Biochemist: The target is a DUF402 domain-containing protein from Actinomycetes: MSEQVNVLARVVRWRRTGARTFAFAARVDGTWWVLRLNDFPHHPLYTLFVDRHVVGDVEDVSSRAPAWDLDAAERPSLTDEQRDEVLALTRGLEPYGSEVGRPCEGDWCSCAGDRM

The starting antibody Fv, numbered sequentially along each chain, is: VH: EVQLVESGGGLVQPGGSLRLSCAASGLTSRNVLQSWVRQAPGKGLEWVSVFFLGGLTNNADSVKGRFTISRDNSKNTLYLQMNSLRAEDTAVYYCARLDLSSLKIVWGQGTTVTVSS VL: DIQMTQSPSSLSASVGDRVTITCRASQSTGSTYNWYQQKPGKAPKLLIYAASNLQSGVPSRFSGSGSGTDFTLTISSLQPEDFAIYYCQEFNIRLLGMTFGPGTKVDIK

Predicted structure:
């Protein structure tokens, strides 16, 4: 069973972190759910993390049933303290592929588009 | 098919304000990136502002602190609030909407802003 | 910010000619690169996205290539409707930033 399908069925109230890469987070079941914004369209738009654990890539966050509210108007922000906690959890995971030990290097990235 | 119509342009004196609107119609995905792009008479295209999912925004340096992009989802309308207008802000202002799923982009036909004494 | 150049700034060509326009970015920063066509009094039209992908409904005589900081738009056999201004455009979604090149005017000879 796809972990991505299961987690997309959860009700999630996303908040802005104020960071560019790990832009959204939510507190769910005692953990941080965090979205990393990737170099789209070279990579899928987002990757979902639960704390530091990768769950999967997410290409479309707005066409789902209303479980996720990311495309609702402006999302509320995390507090500064919550932002610091989230960013500490995700430090070092900024490049696409770092979560599997294969980070894309440099400012061009075609690894996902070339995987065949 | 999505259509975009800009409005709110006009003649304004330096230091004045205007609010531009970009109304979207048709069946629309909400997995989108929206922007304002301007073109001064006889000049090239210049990016002005962008609105992204969750209300993430950014402005070009030339307008930062003076222009604010916003969106009213209930009206399916993107706005550009322009304050402290200068002569160099004179341009045709286009709104654009990129569907992040299909990578298709739609442009409006533009609205003209003239900043002149 | 990224600075963009285009070469040439203008050219004159005849119907049937092969036309090549180049674009250079000052740096490569995880960006994607697009090509637009614009005719007088009209909104821009996307031709090529992500360096080399032809947009739906765009004739196959248009093609794009390049990587890093250097990108090329080619029109294999110029048609009367292709006389326009062509812009390259950089976009970086993580920075939410866009930059257009200065444009290349293609005139009838």
């Amino acid at each position: 069973m796809s972990e991505q399908v299961n987690v997309l069925a959860r009700v999630v109230r996303w908040r802005r972190t104020g960071a560019r890469t790990f832009a959204f987070a939510a507190r769910v079941d005692g953990t941080w759910w965090v979205l990393r914004l990737n170099d789209f369209p070279h990579h899928p738009l987002y990757t979902l993390f639960v704390d530091r654990h990768v769950v999967g890539d997410v290409e479309d966050v707005s066409s789902r049933a209303p479980a996720w509210d990311l495309d609702a108007a402006e999302r509320p922000s995390l507090t500064d303290e919550q932002r610091d906690e989230v960013l500490a959890l995700t430090r070092g995971l900024e490049p696409y592929g770092s979560e599997v030990g294969r980070p894309c290097e440099g400012d061009w990235c075609s690894c996902a588009g070339d995987r065949m | 098919e999505v259509q975009l119509v800009e409005s709110g342009g006009g003649l304004v004196q330096p230091g004045g304000s205007l609010r531009l609107s970009c109304a979207a119609s048709g069946l629309t995905s909400r997995n989108v990136l929206q922007s304002w792009v301007r073109q001064a008479p006889g000049k090239g295209l210049e990016w002005v502002s962008v609105f992204f999912l969750g209300g993430l925004t950014n402005n070009a340096d030339s307008v930062k602190g003076r222009f604010t992009i916003s969106r009213d989802n209930s009206k399916n309308t993107l706005y550009l609030q322009m304050n402290s207008l200068r002569a160099e802000d004179t341009a045709v202002y286009y709104c654009a909407r990129l569907d992040l799923s299909s990578l298709k982009i739609v442009w409006g036909q533009g609205t003209t802003v003239t900043v002149s004494s | 910010d990224i600075q963009m150049t285009q070469s040439p700034s203008s050219l004159s060509a005849s119907v049937g000619d092969r036309v090549t326009i180049t674009c250079r970015a000052s740096q490569s920063t995880g960006s994607t690169y697009n090509w637009y066509q614009q005719k007088p009094g009209k909104a821009p039209k996307l031709l090529i996205y992500a360096a080399s992908n032809l947009q739906s409904g765009v004739p196959s005589r248009f093609s794009g290539s390049g990587s890093g900081t250097d990108f090329t738009l080619t029109i294999s056999s110029l048609q009367p409707e292709d006389f326009a201004i062509y812009y390259c455009q950089e976009f970086n979604i993580r920075l939410l930033g866009m930059t257009f090149g200065p444009g290349t005017k293609v005139d009838i000879k």

Where does it sit?

Structural biologist: Mostly on loops. The heavy chain meets target Phe24, Phe40 and the acidic Asp60 and Asp71, while the light chain lies along target Leu37 to His42. All structures and binding effects here are computed predictions, with nothing measured. Each variant is compared with the parent sequence, the best design so far.

Biochemist: How does heavy Gly54 to Val with light Arg94 to Ile look for binding?

Structural biologist: Poor; predicted binding deteriorates sharply. Heavy Gly54 makes backbone hydrogen bonds with target Leu70 and Arg75, which valine exchanges for contact with Asp71. Light Ile94 still lies against target Leu37 and Asn38 but cannot reproduce arginine's salt bridge to Asp39. Either replacement could be responsible.

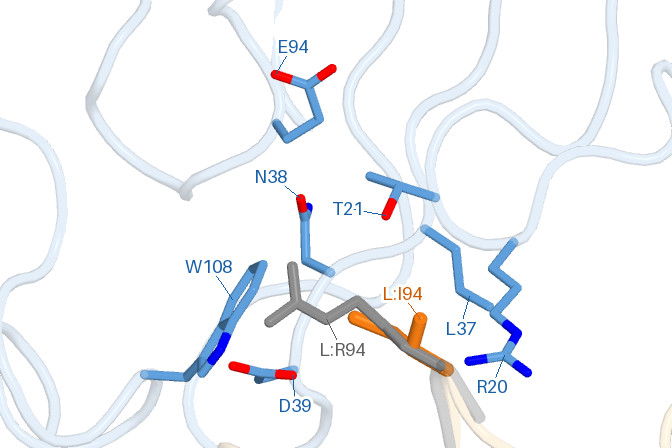
Light Arg94 to Ile, with the old side chain gray, the new one orange, and target residues including Leu37, Asn38 and Asp39 blue. Each close-up shows one of several predicted models, with close polar atoms joined by dashes; the discussion ignores those that don't recur across predictions.

Biochemist: Does light Thr32 to Ile improve complementarity?

Structural biologist: No, modelled binding worsens. Both residues contact target Pro41, but hydrogen bonds elsewhere to target His42, Asp60 and Arg75 disappear, despite a new one to Thr21. The extra bulk may unsettle the fit.

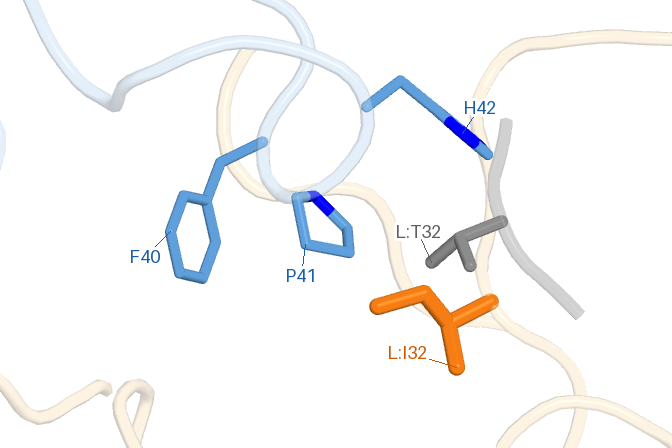
Light Thr32 to Ile beside target Phe40, Pro41 and His42.

Biochemist: How does heavy Asn31 to Gln rank against the parent sequence?

Structural biologist: Level in the predictions, so it is not kept. The longer amide leaves target Asp60 to reach Leu45 and hydrogen-bond to the Val61 backbone, apparently an even trade.

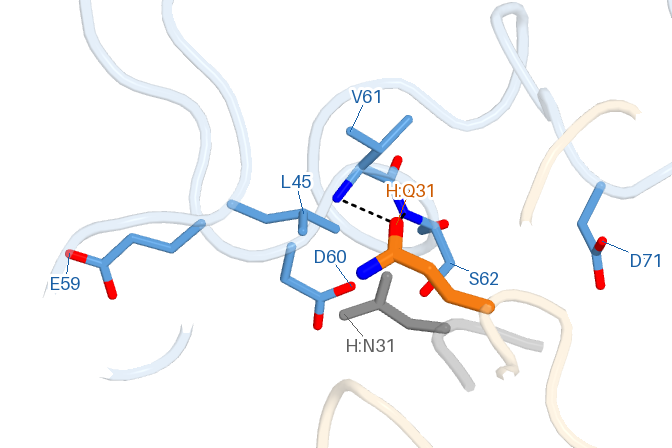
Heavy Asn31 to Gln with target Leu45, Asp60 and Val61.

Biochemist: Verdict on light Arg94 to Asn?

Structural biologist: Predicted to be strongly detrimental. Asparagine lacks the length and charge that let arginine lie along target Leu37 and Asn38 and pair with Asp39. That is a plausible cause, but the variant cannot be placed reliably, so its contacts are unknown.

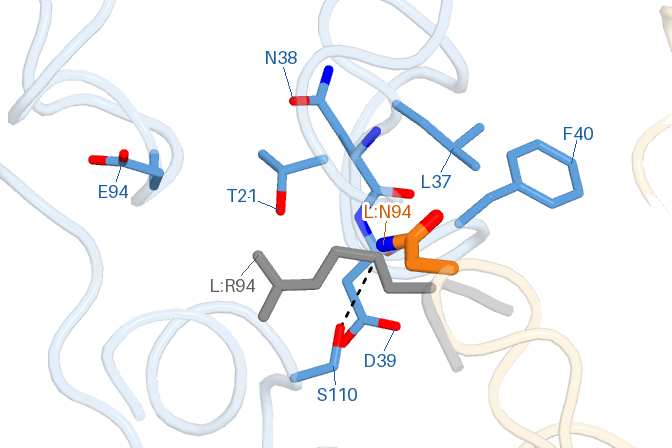
Light Arg94 to Asn with target Leu37, Asn38 and Asp39.

Biochemist: Could heavy Leu100 to Arg weaken the interaction?

Structural biologist: Yes, it is expected to weaken it greatly. Leucine rests against target Phe40, and a long, charged side chain may suit that hydrophobic spot poorly. No dependable model of the new complex emerges to support this.

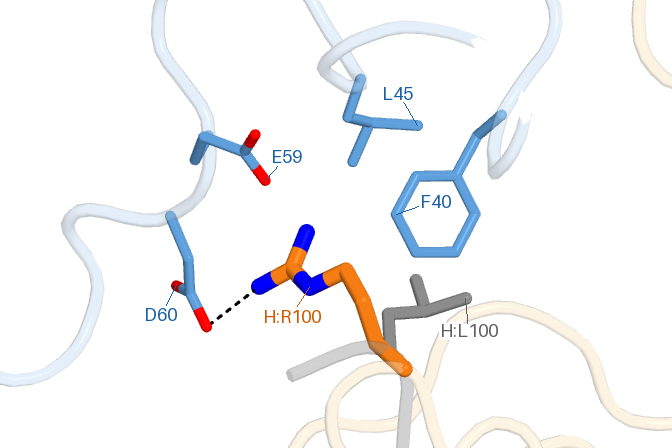
Heavy Leu100 to Arg near target Phe40, Leu45 and Asp60.

Biochemist: How does heavy Arg30 to Gln with light Ser28 to Gly look?

Structural biologist: Poor; computed binding declines. Heavy Gln30 stays against target Asp71 but loses the salt bridge, and heavy Gly54 loses its bond to target Arg75. Light position 28 only grazes target Asp107 and Trp108 either way. The lost charge is the likelier cause, though it is not isolated.

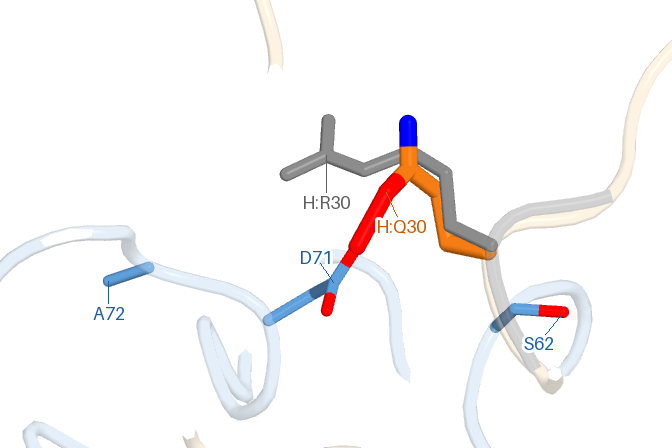
Heavy Arg30 to Gln with target Ser62, Asp71 and Ala72.

Biochemist: Does heavy Leu56 to Tyr improve complementarity?

Structural biologist: Yes, predicted binding improves, and this becomes the parent sequence. Tyrosine keeps leucine's packing against target Arg16 and Phe24, extends it to Gly18 and Ala23, and hydrogen-bonds to the backbone of Thr17, Gly18 and Ala23. A ring tipped with a hydroxyl seems to suit this hydrophobic patch bordered by accessible backbone.

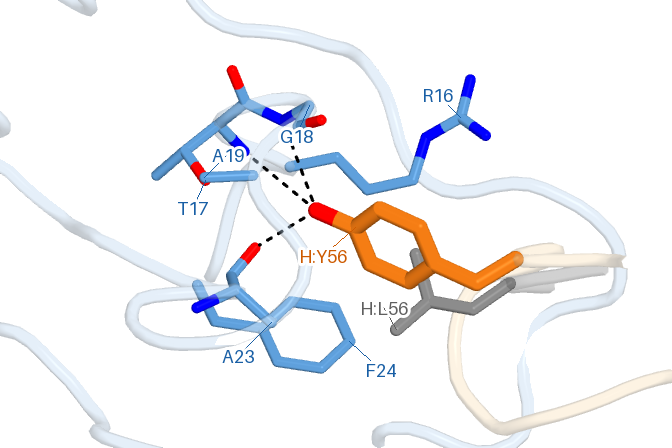
Heavy Leu56 to Tyr among target Arg16, Thr17, Gly18, Ala23 and Phe24.

Biochemist: Where does heavy Leu53 to Asp with heavy Leu100 to Ala rank?

Structural biologist: Above the parent sequence in predicted binding, so both replacements carry forward. Heavy Leu53 leans on target Tyr46; aspartate hydrogen-bonds to it and contacts Phe24 and Leu70, despite the like charge of Asp71 nearby. Heavy Ala100 gives up packing with target Phe40 and Leu45 and merely brushes Asp60.

Elsewhere, the heavy Gly55 backbone gains a bond to target Arg16, and light Ser67 meets target Trp108. The new bonds may outweigh the lost packing, but neither replacement can be credited alone.

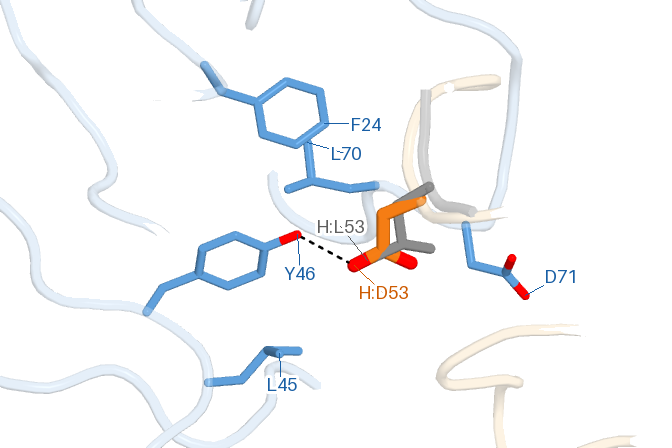
Heavy Leu53 to Asp with target Phe24, Tyr46, Leu70 and Asp71.

Biochemist: Verdict on heavy Asp53 to Thr with heavy Tyr56 to Leu?

Structural biologist: Highly detrimental, as modelled. Threonine loses the hydrogen bond to target Tyr46 and hardly engages its neighbours. Leucine retains target Phe24 but none of tyrosine's backbone bonds. The light Arg94 salt bridge also goes, so the damage may have several sources.

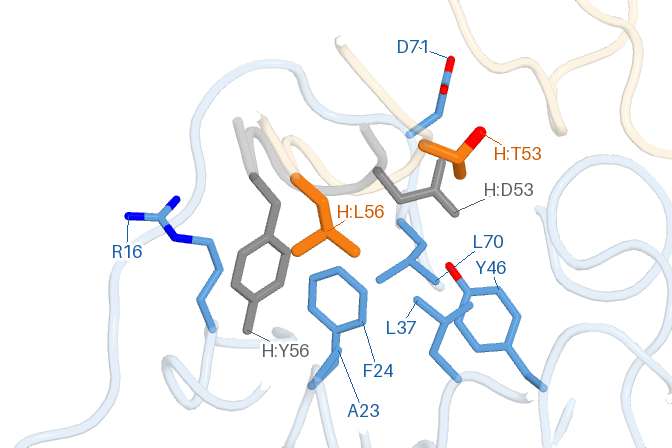
Heavy Tyr56 to Leu and Asp53 to Thr with target Arg16, Phe24 and Tyr46.

Biochemist: Could light Gly30 to Ala weaken the interaction?

Structural biologist: Unlikely; predicted binding stays similar, and the parent sequence stands. Glycine skims target Asp39 and Asp107, and alanine skims Cys109 and Ser110. A methyl group probably matters little at this rim.

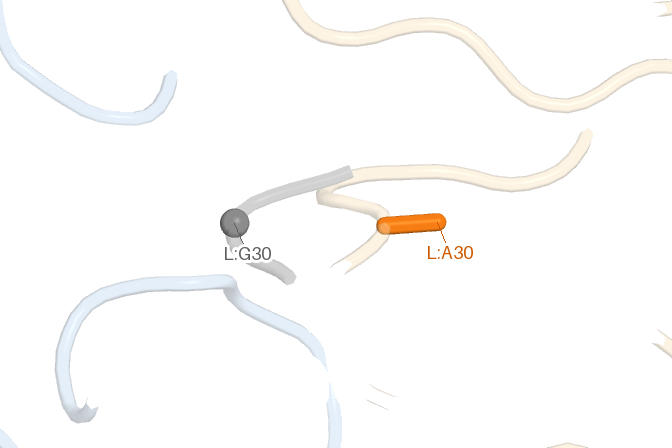
Light Gly30 to Ala, with the old binder laid onto the new pose and no target residue near enough to draw.

Biochemist: How does heavy Arg30 to Ser with heavy Gly54 to Phe look?

Structural biologist: Poor; computed binding falls steeply. In this parent sequence, heavy Arg30 forms a salt bridge with target Asp60, where serine offers only a hydrogen bond. Phenylalanine packs widely, including against target Trp14, Phe24 and Tyr46, but the backbone bond to Leu70 disappears and heavy Asp53 loses its packing. The ring may gain its contacts by disturbing the loop's fit, though the two effects cannot be separated.

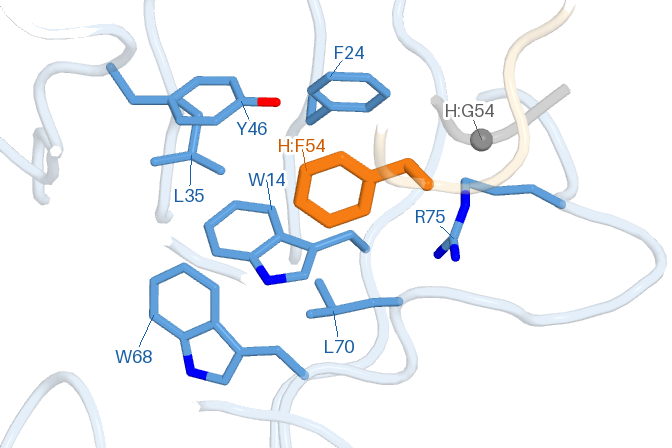
Heavy Gly54 to Phe among target Trp14, Phe24, Tyr46, Leu70 and Arg75.

Biochemist: Does heavy Asp53 to Tyr with heavy Tyr56 to Trp improve complementarity?

Structural biologist: No, predicted binding is much worse. Both new residues find packing and hydrogen-bond to target Tyr46, but the binder shifts. Tryptophan lacks the old bonds to the target backbone around Gly18, and heavy Gly54 loses its pairing with target Leu70 and Arg75. Together the rings seem too large for the original seating.

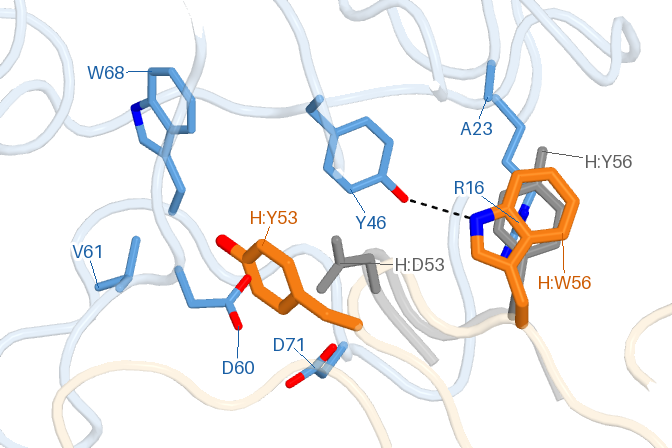
Heavy Tyr56 to Trp and Asp53 to Tyr near target Arg16, Tyr46 and Asp71, with the old binder laid onto the new pose.

Biochemist: How does heavy Gly54 to Ser with heavy Gly55 to Asn rank?

Structural biologist: Far below the parent sequence in the predictions. The glycines bond through their backbone to target Leu70, Arg75 and Arg16. The variant's placement is too uncertain to read contacts from, but this turn may need glycine's small size or conformational freedom.

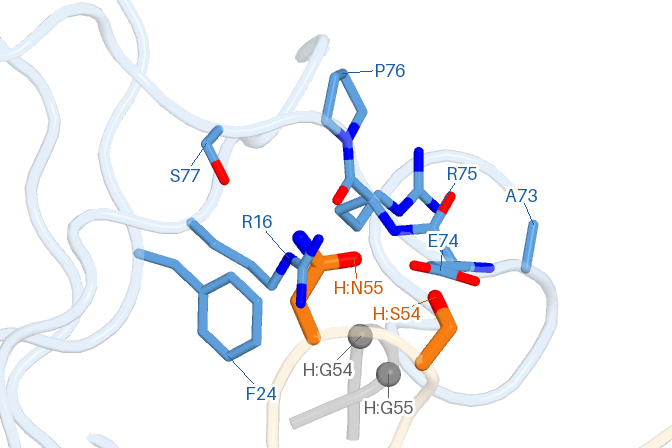
Heavy Gly54 to Ser and Gly55 to Asn near target Arg16, Phe24 and Arg75, with the variant laid onto the earlier pose.

Biochemist: Verdict on light Leu95 to Val?

Structural biologist: Expected to be very detrimental. Leucine lies against target Arg20, which the shorter valine scarcely reaches. Light Ser67 also loses target Trp108, while light Arg94 gains a bond to target Thr21. These modest changes do not fully explain so large a drop.

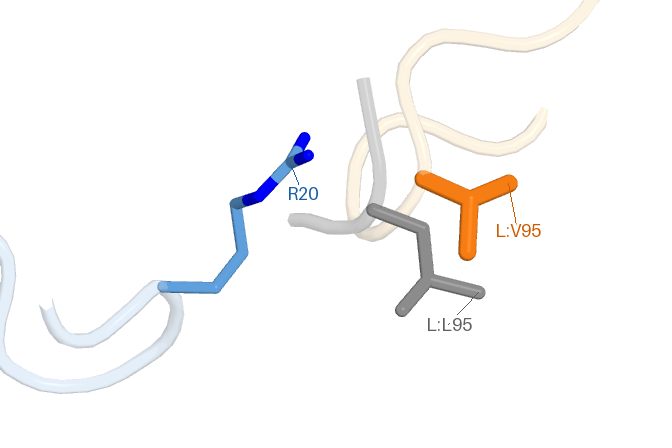
Light Leu95 to Val beside target Arg20.

Biochemist: Could light Thr32 to Ser weaken the interaction?

Structural biologist: Yes, weaker binding is predicted. Threonine sits against target Pro41, whereas serine makes only glancing contact with Pro41 and His42, probably for want of the methyl group. Since isoleucine also fares worse, threonine's size and polarity appear well matched here.

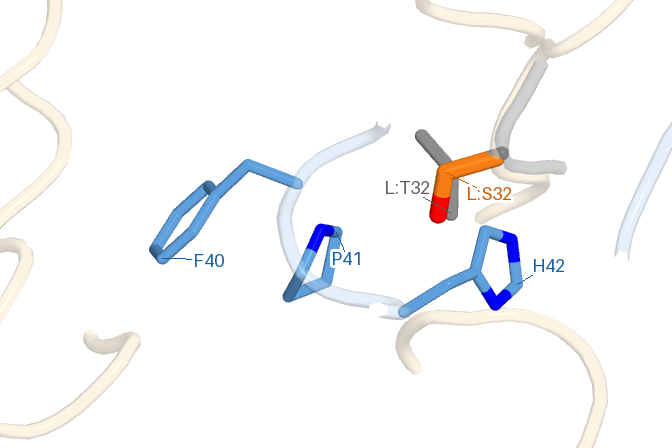
Light Thr32 to Ser beside target Phe40, Pro41 and His42.

Biochemist: Which design is best overall?

Structural biologist: The one carrying heavy Leu53 to Asp, Leu56 to Tyr and Leu100 to Ala. Its interface is confidently modelled, and its predicted binding is far better than the starting design's: VH: EVQLVESGGGLVQPGGSLRLSCAASGLTSRNVLQSWVRQAPGKGLEWVSVFFDGGYTNNADSVKGRFTISRDNSKNTLYLQMNSLRAEDTAVYYCARLDASSLKIVWGQGTTVTVSS VL: DIQMTQSPSSLSASVGDRVTITCRASQSTGSTYNWYQQKPGKAPKLLIYAASNLQSGVPSRFSGSGSGTDFTLTISSLQPEDFAIYYCQEFNIRLLGMTFGPGTKVDIK

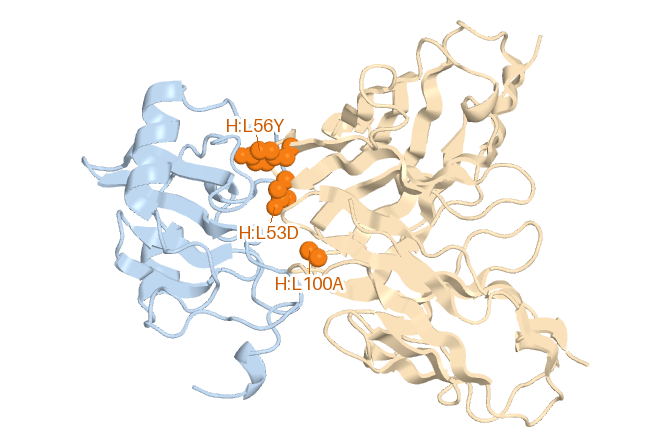
The whole final complex, with the target pale blue, the binder pale orange, and the replaced heavy Asp53, Tyr56 and Ala100 side chains as orange spheres.

Biochemist: What does this target want from a binder?

Structural biologist: The predictions favor a heavy CDR2 loop that hydrogen-bonds to the target's backbone. That means tyrosine at heavy 56, reaching target Thr17, Gly18 and Ala23, and glycines at heavy 54 and 55. Aspartate at heavy 53, bonding to target Tyr46, is favored together with alanine at heavy 100.

They also favor arginine at light 94 for target Asp39, and probably at heavy 30 for target Asp60 or Asp71. Threonine at light 32 and leucine at light 95 supply packing against target Pro41 and Arg20. They disfavor trimming those two side chains, enlarging light 32, putting arginine at heavy 100, or crowding heavy 53 to 55, even when the added bulk makes new contacts.